# Substitutions in a nanobody designed against an anti-sigma factor antagonist

The starting design was a 117-residue nanobody (VHH) modeled against a mostly helical surface of an anti-sigma factor antagonist from a Poribacteria bacterium. All structures and binding effects described here were computed, and none was tested experimentally.

Target sequence, possibly one domain of the protein: MQVNVRHKGNITILDIEGKVIGADALALKSIIDQQIEAANNEAEQEEKLNLILNMERVQMMDSSGLGVLVASYTTIRRNDGRVVLLNLGGNIRSLIVMAKLMTIFDCYNTEAEAIGHFL

Starting nanobody: QLQLVESGGGLVQAGGSMRLSCAASGSSDIFPMGWHRQAPGKQRELVAAIIFGYTEYDDSVKGRFTISRDNTKNTVYLQMNSLKVEDTAVYYCARIDFTRGYEKYYWGQGTQVTVSS

The predicted pose of the binder on its target:
């Protein structure tokens, strides 16, 4: 699994590539936690993590991966941040629907739309 | 309708082991669940959570406590090993309902765990 971190203004974008399963799911959680900590340490104002998870190149996700998404959402919201999903593939979208997580996550089909969530 | 029934608490000597159980009724869906504890004079704090295949632990219990789930019984367990006096608390089973908001907690009645030296 590979994760590329991008920034556009106050928005952090994680480009996730590969299989989010087992230990790689835990690695993804660690990367997200680092973004949360970075945002908290910039406590000049109401600085909040604005996170986009780009799922375009996610090939597979297991129950650990789904758990990491939910755990990350909870932690981000507890820290007054927001997270959205971008470019869900049909496989991954079906997993999220079956896990009843579509009521939690806002999902977008373009990066511009996902960025627009935070404006 | 949702009921959480905790069992397994009691008195145990330091270094001992104990297993807590939490049976959930009123829904067959798999939901995030966890254990919290409240020691005298302290706020209720998370001990362990299980969210699908992901587990999370408070640093003070890592390596000593194990959360697990039996989906066929809709039951969550907390195996507590190498117990310390500071583990003395009321332990609460919790469920988080994300379909109506991530902030909706359903609590059990609590079970007392007392660790003697």

Residues are numbered sequentially along each chain, without an antibody numbering scheme. The nanobody's CDR2 lay along a target helix, with Ile51 against target Gly67, Val70 and Ala71, and the backbone of binder Gly53 hydrogen-bonded to target Ser63 and Ser64. Flanking that glycine, Phe52 reached target Leu66, Ala99 and Leu101, while Tyr54 reached target Leu26, Lys29 and Val68. Pro32 of CDR1 and Phe98 of CDR3 rested on target Val70.

## 1. Gly53 to Leu

Changing Gly53 to Leu in CDR2 lowered predicted affinity relative to the starting design, which remained the parent (the best design so far). The glycine's backbone had hydrogen-bonded to target Ser63 and Ser64, whereas the candidate could not be placed reliably. So close an approach probably left little room for a side chain.

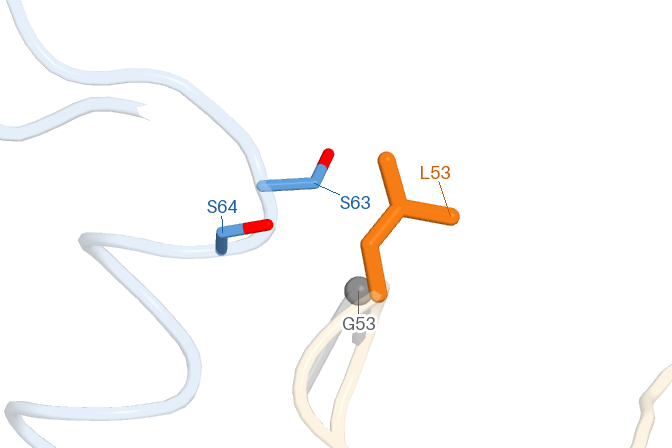
Gly53 to Leu is shown with the old residue in gray, the new side chain in orange, and target Ser63 and Ser64 in blue. Throughout, dashed lines are the polar contacts of just the one model drawn; only those that persist from model to model count as bonds in the text.

## 2. Tyr54 to Thr

The candidate with Tyr54 to Thr in CDR2 scored far below the parent. Tyrosine had covered target Leu26, Lys29, Gly67, Val68 and Ala71. No dependable binding mode emerged with threonine, whose short, branched side chain presumably could not span that patch.

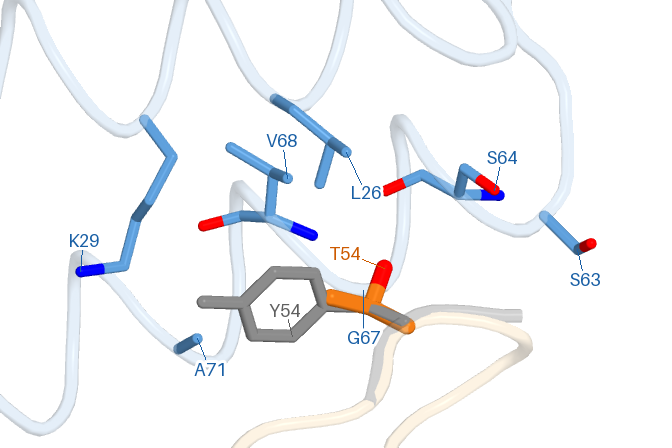
Tyr54 to Thr is overlaid on the parent's pose, with target residues including Leu26, Lys29, Gly67, Val68 and Ala71.

## 3. Gly53 to Trp

Gly53 to Trp was computed to be strongly unfavorable. Glycine had held CDR2 against target Ser63 and Ser64, but with tryptophan the nanobody's position became uncertain. The bulky indole likely kept the backbones apart.

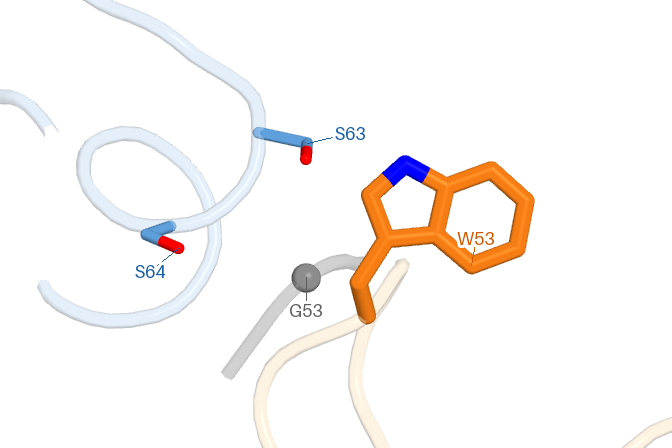
Gly53 to Trp is shown beside target Ser63 and Ser64.

## 4. Phe52 to Thr

With Phe52 to Thr in CDR2, predicted affinity was much lower. The ring had occupied a largely nonpolar site formed by target Ser63, Leu66, Gly67, Ala99 and Leu101. The candidate had no well-defined placement, but a small, polar threonine would be expected to fill this site poorly.

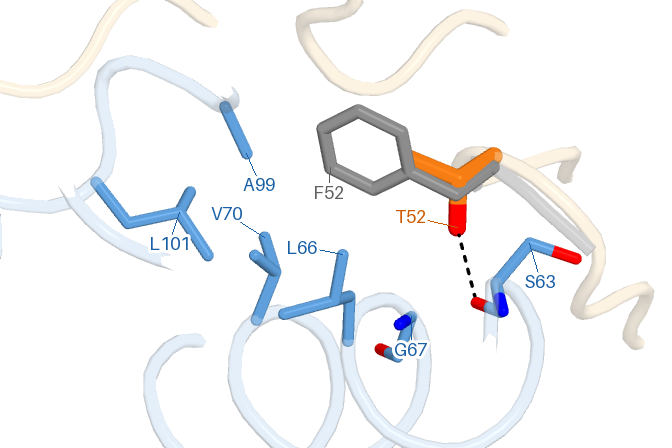
Phe52 to Thr is shown among target Ser63, Leu66, Gly67, Val70, Ala99 and Leu101.

## 5. Gly53 to His

Gly53 to His scored below the parent. The hydrogen-bonded fit against target Ser63 and Ser64 gave way to an uncertain arrangement. Histidine can form hydrogen bonds of its own, but that apparently did not make up for its bulk.

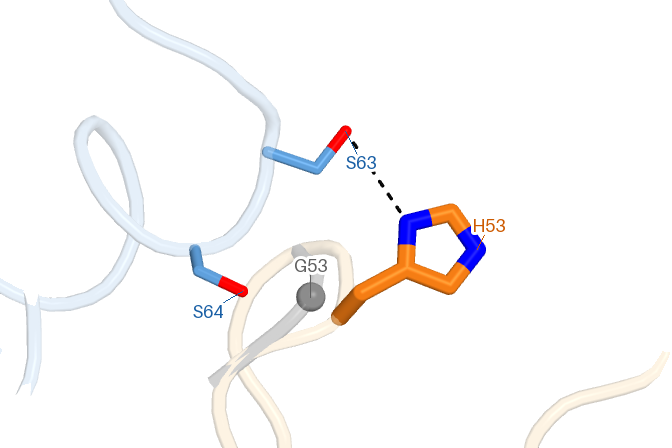
Gly53 to His appears next to target Ser63 and Ser64.

## 6. Phe98 to Ile

Changing Phe98 to Ile in CDR3 raised predicted affinity, and this candidate became the parent. Phenylalanine had touched target Val70 and Ile104; isoleucine kept Ile104 and exchanged Val70 for Tyr73 and Thr74. Nearby, binder Arg100 gained hydrogen bonds to the backbone of target Thr103 and Phe105, and the backbone of binder Gly101 bonded to target Tyr73. The smaller hydrophobic residue may have let the loop settle closer.

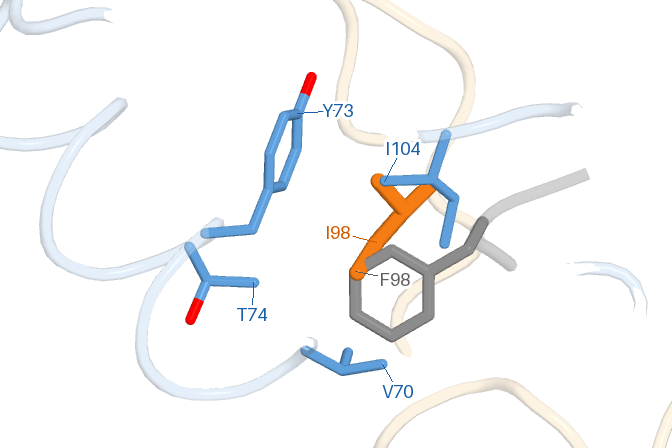
Phe98 to Ile is shown with target Val70, Tyr73, Thr74 and Ile104.

## 7. Gly53 to Tyr

Gly53 to Tyr scored far below the new parent. Tyrosine leaned on target Ser63 but lacked glycine's backbone hydrogen bonds to that residue and Ser64. Binder Glu56 gained a salt bridge to target Lys29, while binder Glu103 lost one to target Arg78, suggesting that bulk here disturbed the wider interface.

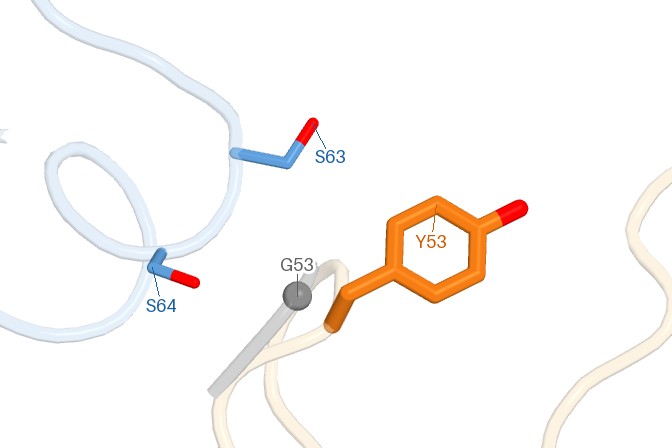
Gly53 to Tyr is drawn with target Ser63 and Ser64.

## 8. Tyr54 to Phe

Tyr54 to Phe, which removed only a hydroxyl, was computed to be unfavorable. The ring still met target Leu26, Lys29, Gly67, Val68 and Ala71, so local contacts did not explain the drop. Elsewhere, the salt bridge from binder Glu103 to target Arg78 disappeared.

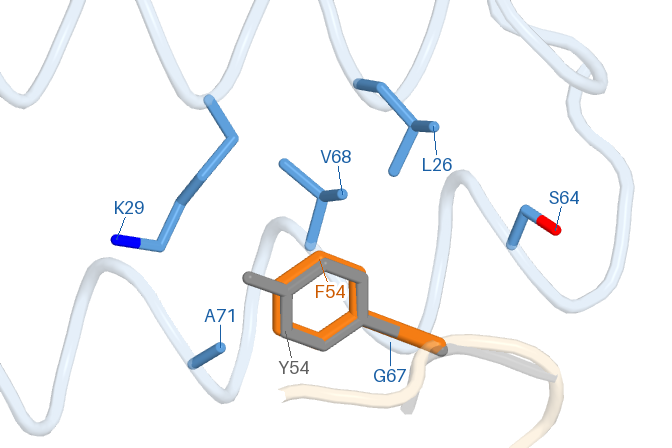
Tyr54 to Phe is shown among target Leu26, Lys29, Ser64, Gly67, Val68 and Ala71.

## 9. Arg100 to Lys

Arg100 to Lys in CDR3 left predicted affinity about the same and was not kept. Lysine preserved the backbone hydrogen bond with target Thr103 and the salt bridge with Asp106, but lost arginine's bonds to the target backbone at Met102 and Phe105. Binder Ile98 also parted from target Thr74. Lysine's new packing against target Thr103 and Ile104 may have compensated.

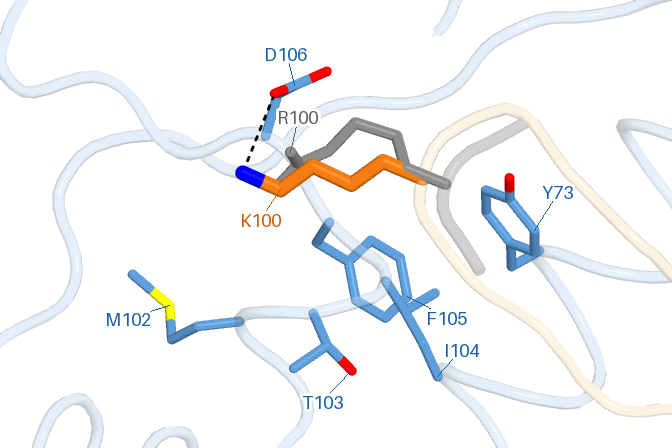
Arg100 to Lys is shown with target Tyr73 and the stretch from Met102 to Asp106.

## 10. Phe52 to Leu

Predicted affinity was lower with Phe52 to Leu. Leucine retained target Ser63, Leu66 and Gly67 but no longer reached Val70, Ala99 or Leu101, and binder Ile98 lost contact with target Thr74. The site seemed to need the ring's reach as well as its hydrophobicity.

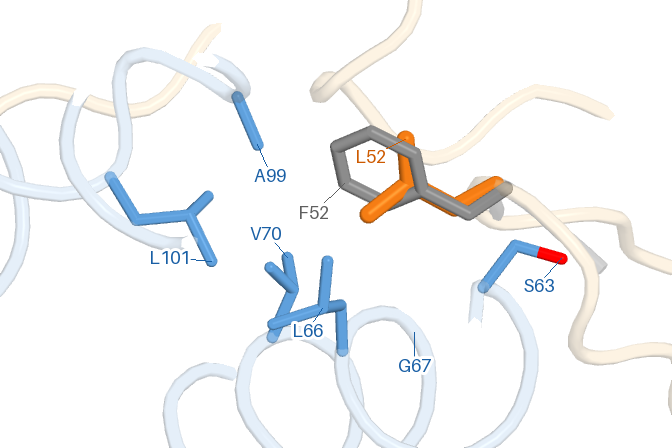
Phe52 to Leu appears among target Ser63, Leu66, Gly67, Val70, Ala99 and Leu101.

## 11. Arg100 to Gly

Arg100 to Gly scored about level with the parent, which was retained. Glycine made no lasting contact, giving up the hydrogen bonds to target Met102, Thr103 and Phe105 and the salt bridge to Asp106. Binder Ile98 and Gly101 also lost their hold on target Tyr73. The contacts did not explain this tolerance, although polar interactions often give little net benefit because they replace bonds to water.

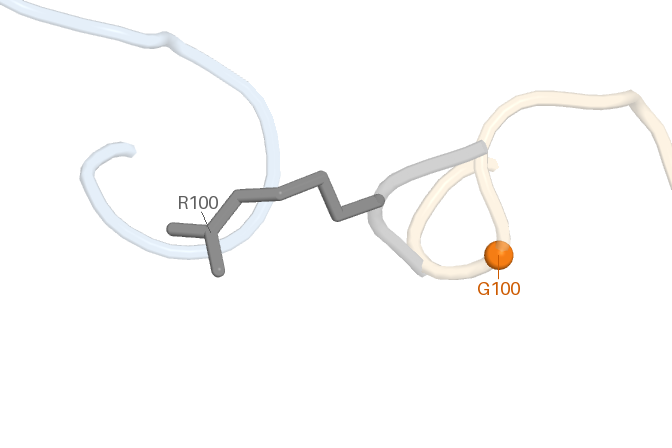
Arg100 to Gly is shown with the parent overlaid on the candidate's pose and no target residue near enough to draw.

## 12. Ile51 to Val

Ile51 to Val in CDR2 was computed to be favorable and joined Ile98 in the parent. Valine, one carbon smaller, stayed against target Gly67 and Val70 but released Ala71. Binder Ile30 gained contact with target Leu101, while binder Ile98 lost target Thr74. Less bulk against the helix may have allowed CDR1 to sit closer.

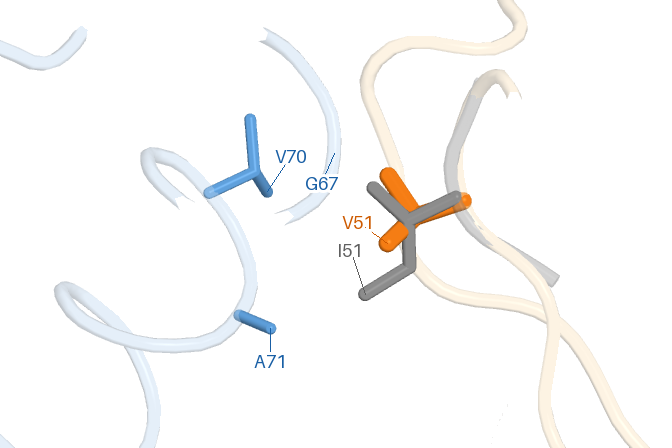
Ile51 to Val is shown against target Gly67, Val70 and Ala71.

## 13. Gly101 to Val

The candidate carrying Gly101 to Val in CDR3 scored below the parent. Glycine's backbone had hydrogen-bonded to target Tyr73, whereas valine found no consistent partner. Binder Arg100 also lost its bond to the backbone of target Phe105. A branched residue may have disfavored a loop shape that glycine allowed.

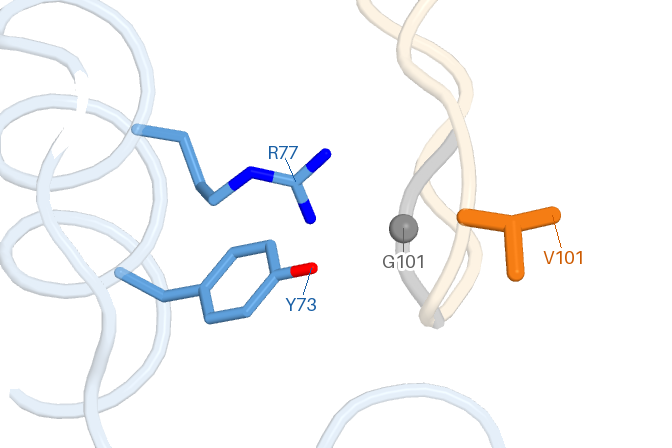
Gly101 to Val is drawn near target Tyr73 and Arg77.

## 14. Ile30 to Trp

Ile30 to Trp in CDR1 lowered predicted affinity. Isoleucine had rested against target Lys100, Leu101 and Ile104. Tryptophan exchanged Lys100 for target Val70 and added a hydrogen bond to the backbone of target Ala99. These contacts offered no clear reason for the decline.

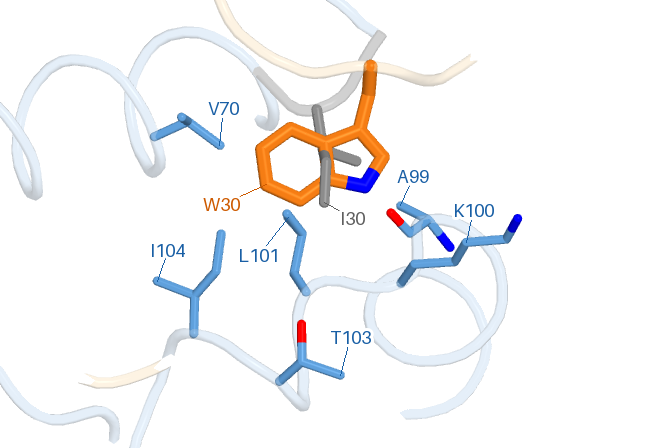
Ile30 to Trp is shown with target Val70, Ala99, Lys100, Leu101, Thr103 and Ile104.

## 15. Tyr105 to Gln

Predicted affinity was far lower with Tyr105 to Gln in CDR3. Tyrosine had hydrogen-bonded to target Arg78; glutamine made no persistent contact, and the nanobody shifted. Binder Ile30 left target Lys100 and Leu101, and binder Pro32 left target Val70, although binder Asp29 gained a salt bridge to that lysine. The tyrosine probably helped set the nanobody's orientation.

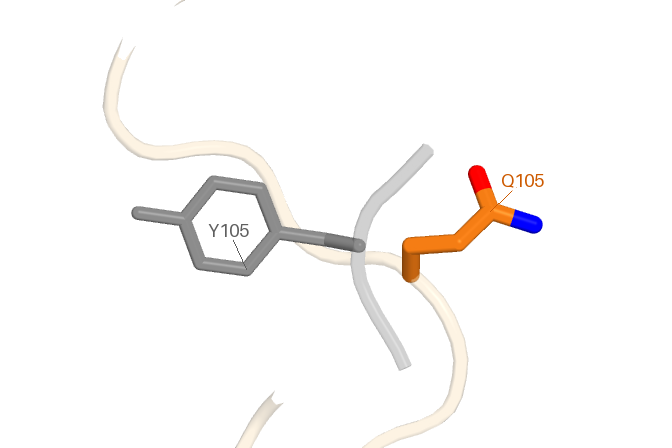
Tyr105 to Gln is shown with the parent superimposed on the candidate's pose and no target residue within drawing range.

## 16. Val51 to Trp

Val51 to Trp was computed to be strongly unfavorable. Tryptophan kept target Gly67 and Val70 and added Ala71 and Thr74, while binder Asp29 formed a salt bridge with target Lys100. However, binder Ile30 lost target Lys100 and Leu101, and binder Pro32 lost target Val70. The large ring appeared to gain its contacts at the expense of CDR1's nonpolar packing.

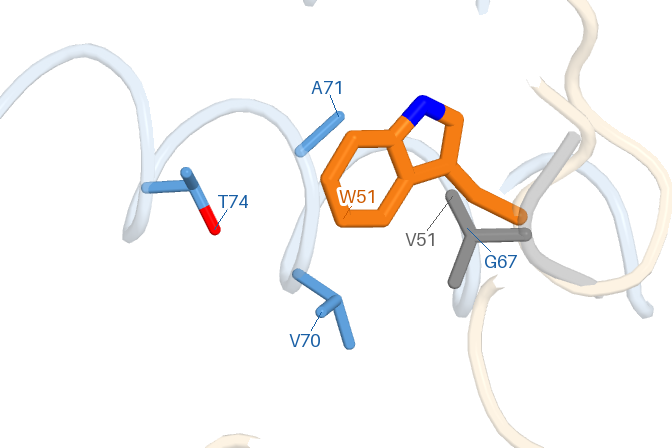
Val51 to Trp is shown against target Gly67, Val70, Ala71 and Thr74.

## 17. Ile30 to Tyr

With Ile30 to Tyr, predicted affinity was essentially unchanged, and the parent kept isoleucine. Tyrosine touched only target Lys100, giving up Leu101 and Ile104. Why that loss was tolerated was not evident from the contacts.

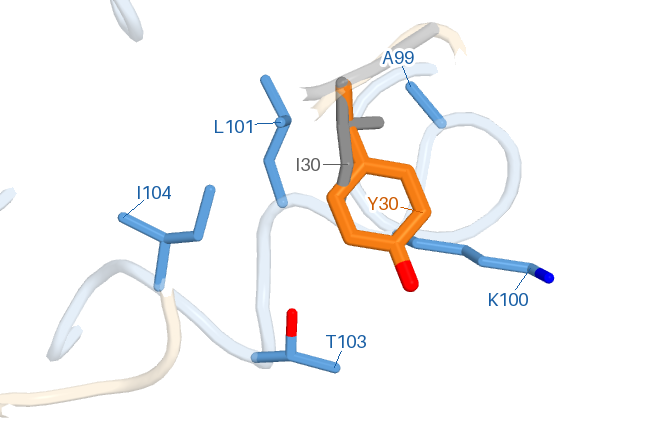
Ile30 to Tyr appears with target Ala99, Lys100, Leu101, Thr103 and Ile104.

## 18. Gly53 to Glu

Gly53 to Glu scored below the parent. Glutamate lay against target Ser63 without glycine's backbone hydrogen bonds to it and Ser64. Binder Glu103 gained a hydrogen bond to target Tyr73 and a salt bridge to target Arg77, but these apparently did not offset the loss in CDR2.

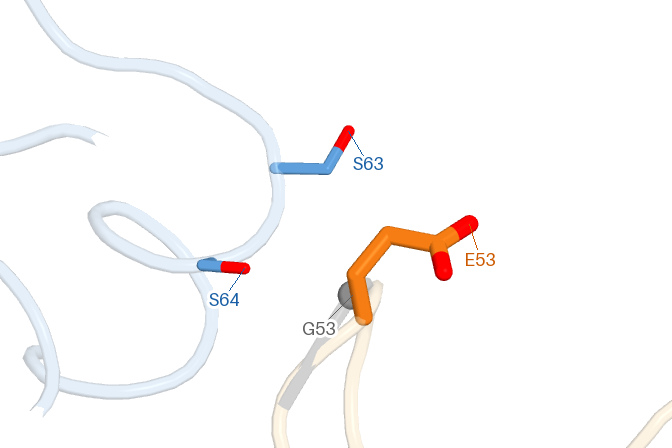
Gly53 to Glu is shown beside target Ser63 and Ser64.

## 19. Ser28 to Asp

Ser28 to Asp in CDR1 scored above the parent and was carried forward. Serine had made no regular contact, whereas aspartate formed a salt bridge with target Lys100. The gain plausibly came from adding a complementary charge at a position with no existing interaction to sacrifice.

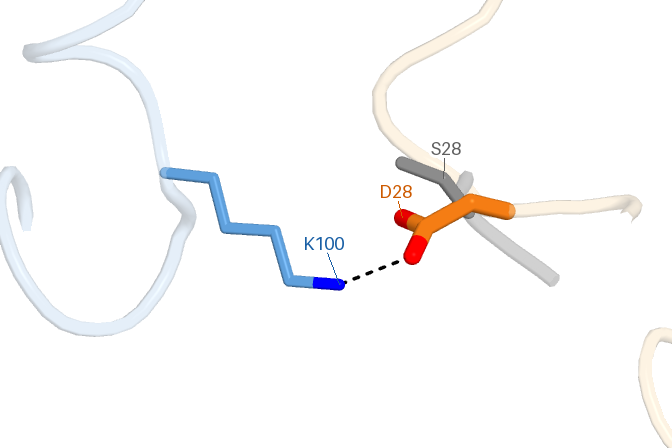
Ser28 to Asp is drawn with target Lys100.

## The final design

The best design combined Phe98 to Ile, Ile51 to Val and Ser28 to Asp. It scored far above the starting design, and its interface was modeled with confidence.

Final nanobody: QLQLVESGGGLVQAGGSMRLSCAASGSDDIFPMGWHRQAPGKQRELVAAIVFGYTEYDDSVKGRFTISRDNTKNTVYLQMNSLKVEDTAVYYCARIDITRGYEKYYWGQGTQVTVSS

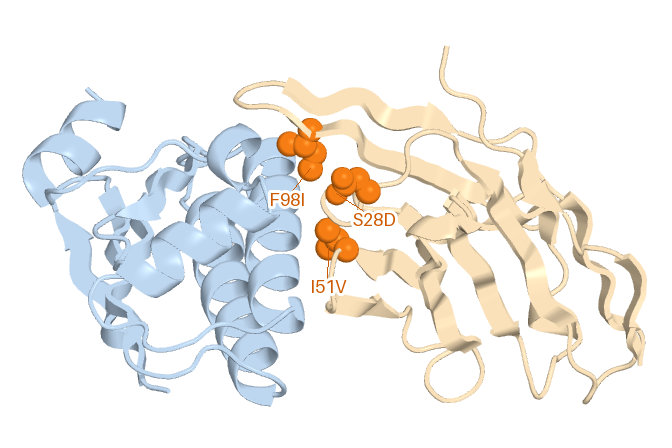
The final complex is shown with the target in pale blue, the nanobody in pale orange, and the substituted side chains Asp28, Val51 and Ile98 as orange spheres.

## What the predictions favored

The core of the modeled interface was CDR2. The predictions favored glycine at binder position 53, with its backbone bonded to target Ser63 and Ser64. Beside it, they favored Phe52 in the nonpolar site around target Leu66 and Ala99, and Tyr54 across target Leu26, Lys29 and Val68. In CDR3, Tyr105 against target Arg78 appeared to steady the pose, and glycine was preferred to valine at binder position 101.

Around this core, modestly sized aliphatic residues scored best at binder positions 51 (valine) and 98 (isoleucine), and an aspartate at 28 suited target Lys100. Binder position 100 tolerated lysine or glycine despite arginine's extensive contacts, and position 30 accepted tyrosine in place of isoleucine.

The predictions argued against adding a side chain at binder position 53, shrinking the aromatic residues at 52, 54 or 105, or placing tryptophan at 30 or 51. They favored added charge pairing that left the CDR2 backbone fit and the surrounding hydrophobic packing intact.